A glutamate on a helix of the target, ORF41, sits where a nanobody's serine hydroxyls, arginine charge and aromatic ring converge. Beside this helix run a strand and a loop carrying an aspartate.

Target sequence: MEFPGADKVIVLDTAVGGGKMKHLALRKPMPGDLRGLKLLDVIQMDAGAVANLVPRIALNGFTAQHFYQLEPADLLEVMTEVATFFTKEQLPTQ

Starting nanobody: DVQLQESGGGLVQAGGSLRLSCAASGSVLDFSSMGWWRQAPGKEREFVARIFRLGITLLADSVKGRFTISIDSAENTLALQMNRLKPEDTAVYYCFARSSEEYWGQGTQVTVSS

Folding the sequences together gives this model.
């Protein structure tokens, strides 16, 4: 499956949206995507904050309703990937 | 595209320890999570441990307090430290990694004798 423009693509253990949504494709968030949200809440993986941010940066029609259907391990995977947009991890060379 | 290779399996007496390693052909930092599953003969594959970004970990109840999962980014490996091993821990242990797809290693045998 191909998601042009995505900076992160996450495959889910359990599809959401009646079985039609197996991936979450995200672009990098911009400051405008954070309007009405507290950045610290996103970094600290507040579920409500992440549920509001994800649809603003999703490229494949992933909604807050899909977010609230995530199984626990999928939820943790999504929340940590979103939080790491805002943390500088060391990238591998080349 | 992604290759995962387990090592460190073997035969050990009950109460002993083993350390499994999983080498990845790509950077371990590029995965959303990595972990270990195991399968004993005649049983379904069973979750053991998973590590996510930011060092957050989950362990199966059956291994809590005995097993530790970690990533060594400098060595580019995933590890599973297994202490106080029991005969019930006997299984083939599989490394996995997740990003846009799932990747699995070929497995390494762990045998715990009583």
């Amino acid at each position: 499956m191909e998601f042009p423009g995505a900076d992160k693509v996450i495959v889910l253990d359990t599809a959401v949206g009646g079985g039609k949504m197996k991936h979450l494709a995200l672009r990098k968030p911009m400051p405008g995507d954070l309007r009405g949200l507290k950045l610290l809440d996103v970094i600290q993986m507040d579920a409500g904050a992440v549920a509001n941010l994800v649809p603003r940066i999703a490229l494949n029609g992933f909604t807050a309703q899909h977010f609230y259907q995530l199984e626990p391990a999928d939820l943790l995977e999504v929340m940590t990937e979103v939080a790491t947009f805002f943390t500088k991890e060391q990238l591998p060379t080349q | 595209d992604v290759q995962l290779q387990e090592s460190g399996g073997g035969l050990v007496q009950a109460g002993g320890s083993l350390r499994l390693s999983c080498a990845a052909s790509g950077s371990v930092l590029d995965f959303s999570s990595m972990g270990w599953w195991r399968q004993a003969p005649g049983k379904e594959r069973e979750f053991v441990a998973r590590i996510f970004r930011l060092g957050i970990t989950l362990l199966a109840d059956s291994v809590k307090g005995r097993f530790t999962i970690s990533i060594d980014s400098a060595e580019n490996t995933l590890a599973l430290q297994m202490n106080r091993l029991k005969p019930e821990d006997t299984a083939v242990y599989y490394c996995f990694a997740r990003s846009s797809e799932e990747y699995w290693g070929q497995g390494t045998q762990v045998t715990v004798s009583s």

All structures and binding outcomes here are computed predictions, and none has been measured. Numbering is sequential along each chain and follows no antibody scheme.

That glutamate, target Glu77, meets binder loops CDR1 and CDR2, while CDR3 forms backbone hydrogen bonds with the target strand at Val9 and Val11. Each round changes the binder, starting from the best design so far.

## Round 1: Position 32

In CDR1, Ser32 to Arg replaces a small residue that hydrogen-bonds to target Glu77 and rests against Glu81. Predicted binding is weaker, and serine stays. No reliable pose emerges; despite its complementary charge, arginine may be too bulky for these surroundings.

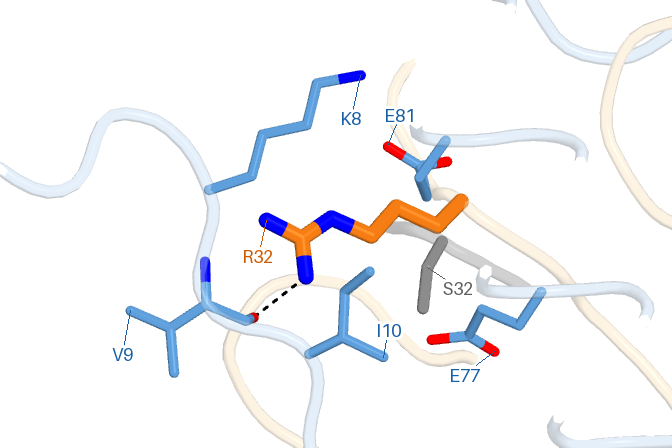
Ser32 (gray) to Arg (orange), with target Lys8, Val9, Ile10, Glu77 and Glu81 in blue. Throughout, dashed lines are the polar contacts of just the one model drawn; only those that persist from model to model count as bonds in the text.

## Round 2: Positions 52 and 99

Phe52 to Asn removes a CDR2 ring lying against target Leu76 and Glu77, while Ser99 to Lys alters a CDR3 residue whose backbone pairs with target Val11. The variant is predicted to bind far worse and is dropped. Its placement is uncertain, and the two effects cannot be separated.

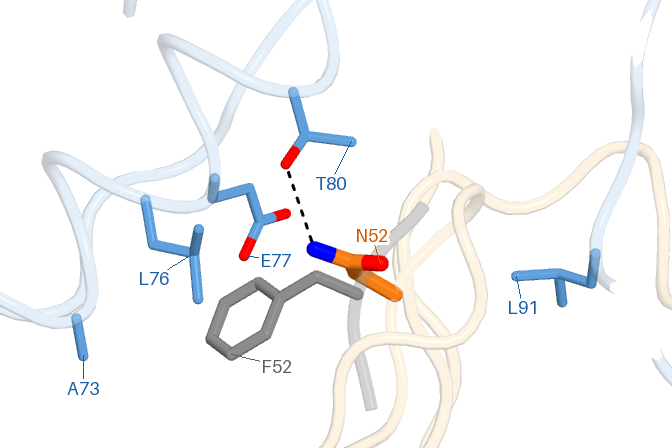
Phe52 to Asn, with target Ala73, Leu76, Glu77 and Thr80.

## Round 3: Position 99

Ser99 to Ile puts a branched hydrophobic side chain where the binder backbone meets target Val11. Predicted binding is greatly reduced, so serine remains. There is no dependable pose to inspect, but added bulk may disturb the strand pairing.

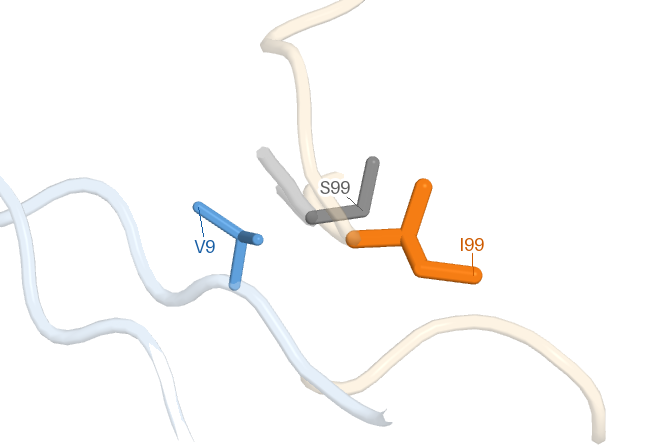
Ser99 to Ile, with target Val9.

## Round 4: Position 52

Phe52 to Ile offers target Leu76 and Glu77 an aliphatic group in place of the ring. The modelled interaction gets much weaker, and the change is discarded. With no convincing complex, the likely lesson is that hydrophobicity alone cannot replace a broad, flat ring.

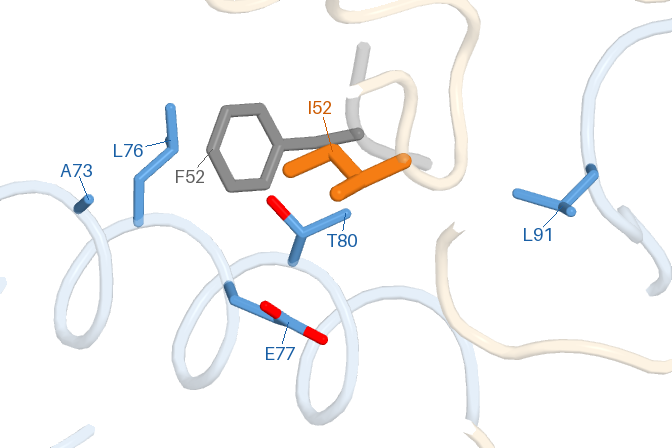
Phe52 to Ile, near target Ala73, Leu76, Glu77 and Thr80.

## Round 5: Position 101

Glu101 to Gln neutralizes a CDR3 residue that only grazes target Val11. Predicted binding is essentially unchanged, so glutamate stays. Glutamine is just as peripheral, which probably explains the indifference. New contacts elsewhere, with target Thr80, Pro92 and Gln94, bring no evident benefit.

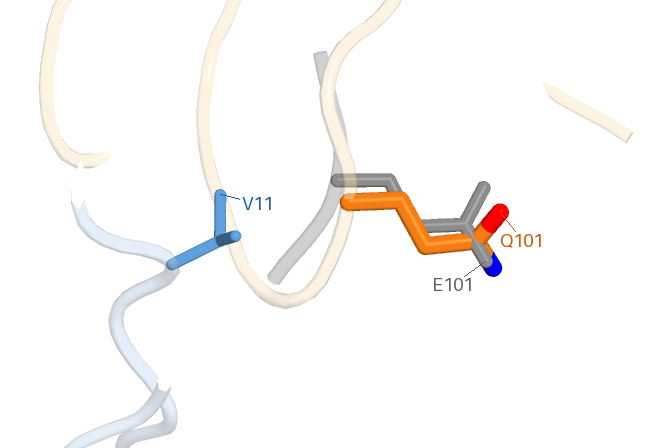
Glu101 to Gln, beside target Val11.

## Round 6: Position 53

Arg53 to His shortens a CDR2 residue that forms salt bridges with target Glu81 and Glu89, touches Thr84 and lies near the like-charged Lys8. This design is predicted to bind worse and is set aside. Its pose is unresolved, but a shorter, mostly neutral histidine would probably forfeit the salt bridges.

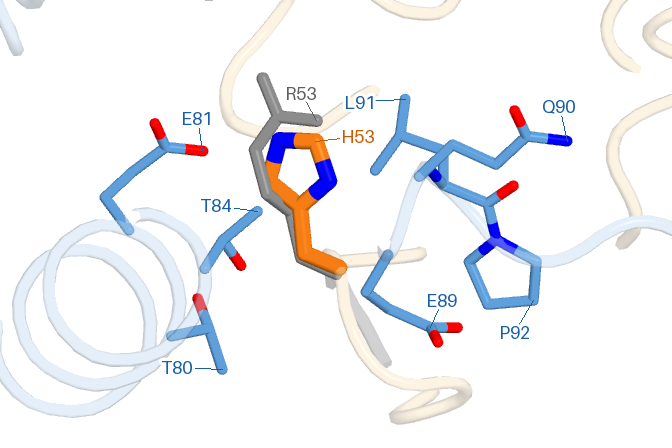
Arg53 to His, with target residues including Glu81, Thr84 and Glu89.

## Round 7: Position 32

Ser32 to Asp exchanges the hydroxyl beside target Glu77 and Glu81 for a carboxylate. Predicted binding is far weaker, and serine is retained. No trustworthy pose results, plausibly because the glutamates repel the new charge.

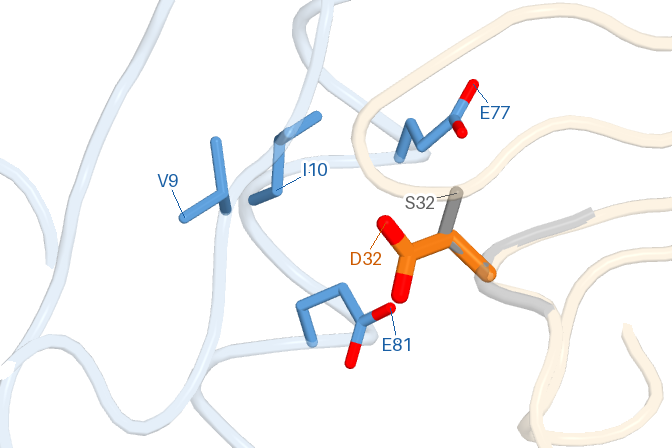
Ser32 to Asp, laid onto the earlier design's pose, with target Val9, Ile10, Glu77 and Glu81.

## Round 8: Position 54

Leu54 to Ser trims a CDR2 side chain resting on target Thr84. Predicted binding falls sharply, so leucine stays. The binder cannot be placed with confidence; serine is probably too small and polar to cover this part of the helix.

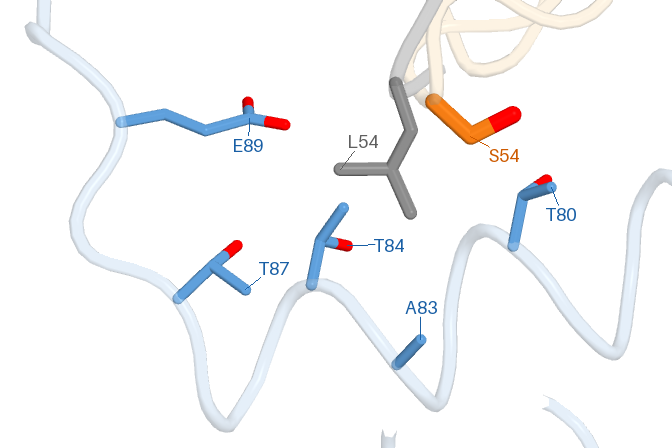
Leu54 to Ser, overlaid on the earlier pose, with target Thr80, Ala83, Thr84 and Glu89.

## Round 9: Position 52

Phe52 to Tyr adds a hydroxyl to the ring against target Leu76 and Glu77. Predicted binding is stronger, making this the best design so far. Tyr52 keeps those contacts, reaches target Ala73 and Thr80, and hydrogen-bonds to the Ala73 backbone. It likely benefits from adding a polar anchor while preserving the ring that isoleucine and asparagine lack.

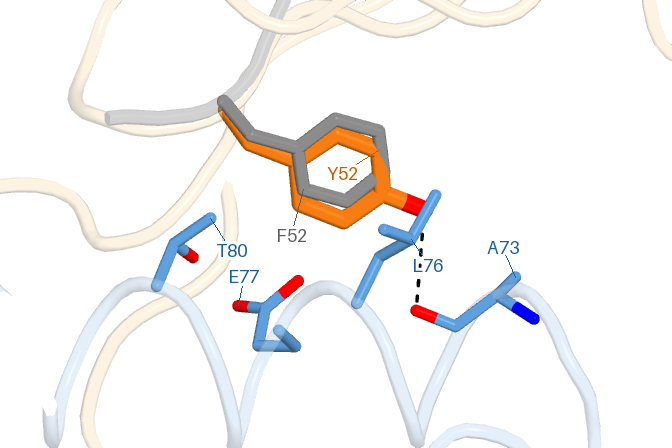
Phe52 to Tyr, with target Ala73, Leu76, Glu77 and Thr80.

## Round 10: Position 58

Leu58 to Phe enlarges a CDR2 residue now touching target Ala73 and Leu76. The result is predicted to bind much worse, and leucine is kept. No clear pose appears; a rigid ring may fit poorly in the space leucine fills.

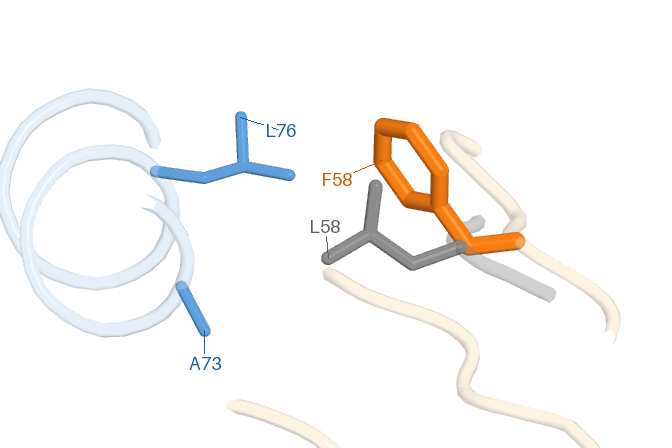
Leu58 to Phe, beside target Ala73 and Leu76.

## Round 11: Position 53

Arg53 to Lys keeps the positive charge on a residue now salt-bridged to target Glu81 and touching Thr84. Predicted binding is improved, and Lys53 is carried forward with Tyr52.

Lysine preserves these contacts, remains near target Lys8, and also meets Gln90 and Leu91. Binder Leu29, Ile51 and Leu54 gain contacts with target Gln90, Pro92 and Glu89, respectively. The slimmer cation may let the target's tail settle closer.

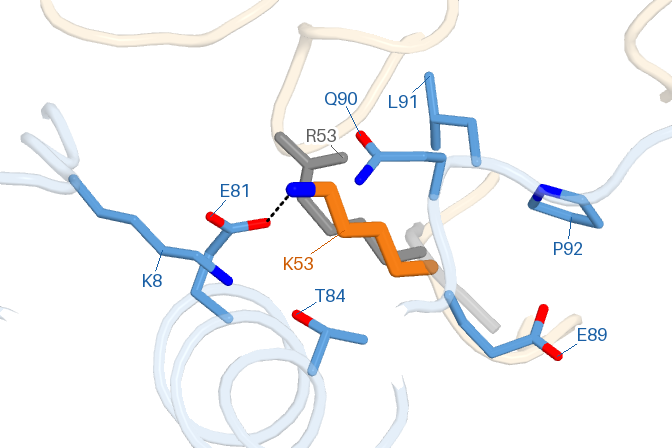
Arg53 to Lys, with target Lys8, Glu81, Thr84 and Glu89 through Pro92.

## Round 12: Position 32

Ser32 to Tyr places a large ring where serine meets target Glu77 and Glu81. The modelled interaction gets far weaker, leaving the best design so far as it was. The pose is uncertain, and the ring may lack room among its present neighbours.

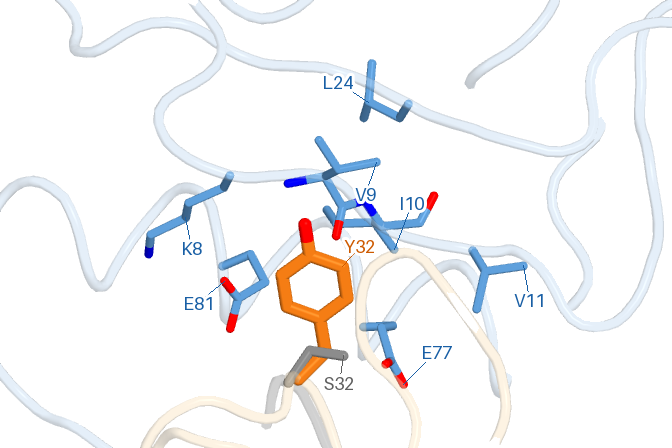
Ser32 to Tyr, superimposed on the earlier pose, with target Lys8 through Val11, Glu77 and Glu81.

## Round 13: Positions 32 and 54

Ser32 to Leu removes the hydroxyl bonded to target Glu77, and Leu54 to Ser shortens the side chain against target Thr84 and Glu89. Predicted binding is greatly reduced, and neither is kept. No reliable complex is modelled. Ser54 was damaging alone, so little can be concluded about Leu32.

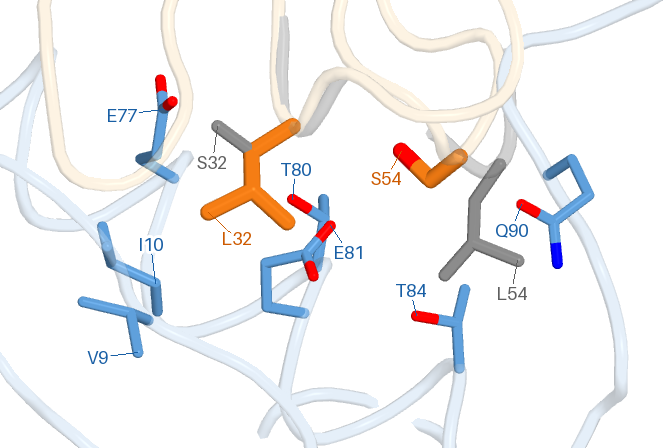
Ser32 to Leu and Leu54 to Ser, laid onto the earlier pose, with target Glu77, Thr80, Glu81 and Thr84.

## Round 14: Positions 32 and 98

Ser32 to Tyr comes with Arg98 to Lys in CDR3. The serine contacts target Glu77 and Glu81; the arginine touches target Val11 and forms a salt bridge with Asp13. The pair is predicted to bind better, and both join the best design so far.

Tyr32 spans target strand and helix, touching Lys8, Val9, Ile10, Glu77 and Glu81 and hydrogen-bonding to the Val9 backbone. Lys98 keeps the salt bridge, bonds to the Val11 backbone and reaches Glu77. Binder Ser99 and Ser100 lose hydrogen bonds to target Val11 and His23, respectively, and binder Ser70 replaces Asp72 against target Gln94.

Only Lys98 distinguishes this design from round 12, so the effect of Tyr32 depends on its context, perhaps because lysine leaves room for the ring. Lys98 alone is untested.

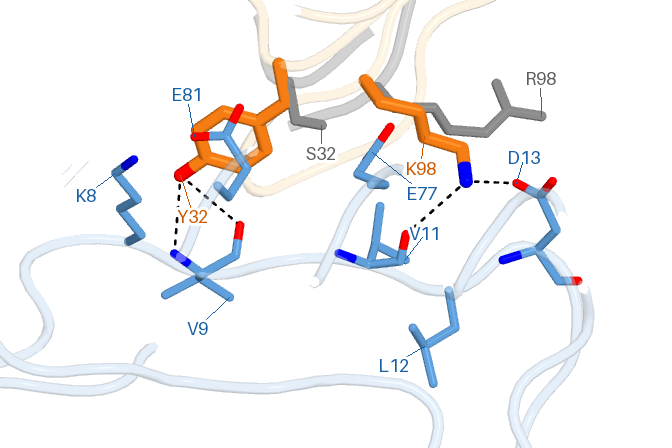
Ser32 to Tyr and Arg98 to Lys, with target Lys8, Val9, Val11, Asp13, Glu77 and Glu81.

## Round 15: Positions 33 and 52

Ser33 to Thr adds a methyl to a CDR1 residue hydrogen-bonded to target Glu77, while Tyr52 to Thr removes the ring against target Ala73, Leu76 and Glu77. Predicted binding is far weaker, and both are dropped. No credible pose remains. Losing the ring fits earlier results, though Thr33 may contribute.

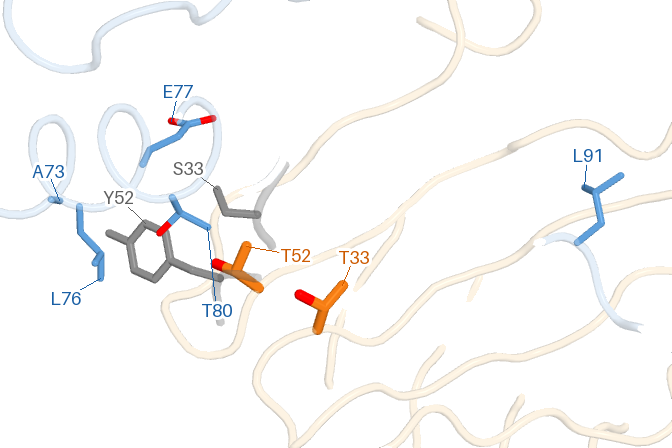
Ser33 to Thr and Tyr52 to Thr, with target Ala73, Leu76, Glu77 and Thr80.

## Round 16: Position 32

Tyr32 to Arg replaces the ring linking the target strand to Glu77 and Glu81. Predicted binding is reduced, so tyrosine stays. Arg32 forms a salt bridge with Glu81, and binder Leu29 reaches target Leu91, but these gains apparently cannot offset the ring's lost contacts with the strand and Glu77.

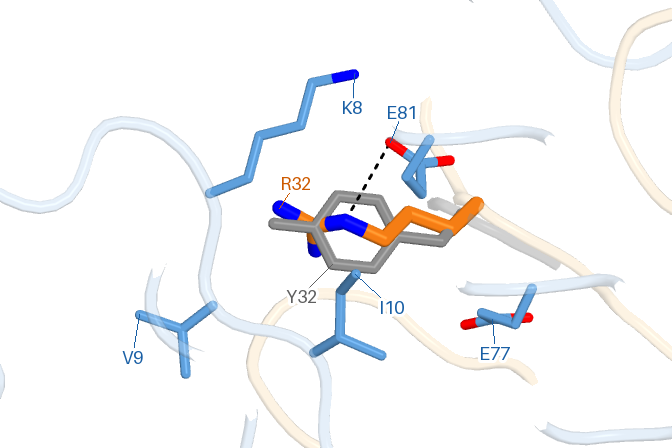
Tyr32 to Arg, with target Lys8, Val9, Ile10, Glu77 and Glu81.

## The resulting design

The overall best comes from round 14 and carries Ser32 to Tyr, Phe52 to Tyr, Arg53 to Lys and Arg98 to Lys. Its interface is confidently modelled, and it is predicted to bind far better than the start.

Final sequence: DVQLQESGGGLVQAGGSLRLSCAASGSVLDFYSMGWWRQAPGKEREFVARIYKLGITLLADSVKGRFTISIDSAENTLALQMNRLKPEDTAVYYCFAKSSEEYWGQGTQVTVSS

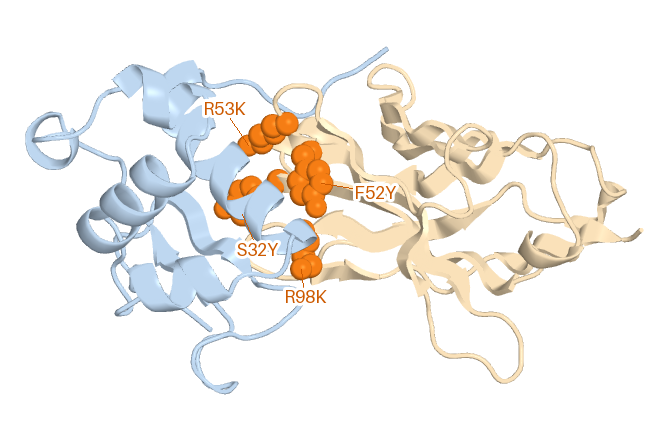
The final complex, with the target pale blue, the binder pale orange and the changed side chains as orange spheres.

The predictions favor a binder that answers ORF41's acidic residues with well-placed cations and hydroxyls: Arg50 for target Asp13 and Glu77, Lys98 for Asp13, Lys53 for Glu81, and Ser33 for Glu77. They favor an aromatic ring at binder position 52, preferably tyrosine, and Tyr32 bridging strand and helix when accompanied by Lys98. Aliphatic Leu54, Ile56 and Leu58 cover the target helix and Met45, while framework residues Ser70, Ile71 and Ser73 meet the target's tail.

The same predictions argue against aspartate or arginine at binder position 32, or tyrosine there alongside Arg98. They also disfavor losing the ring at 52, histidine at 53, serine at 54, phenylalanine at 58 and isoleucine at 99.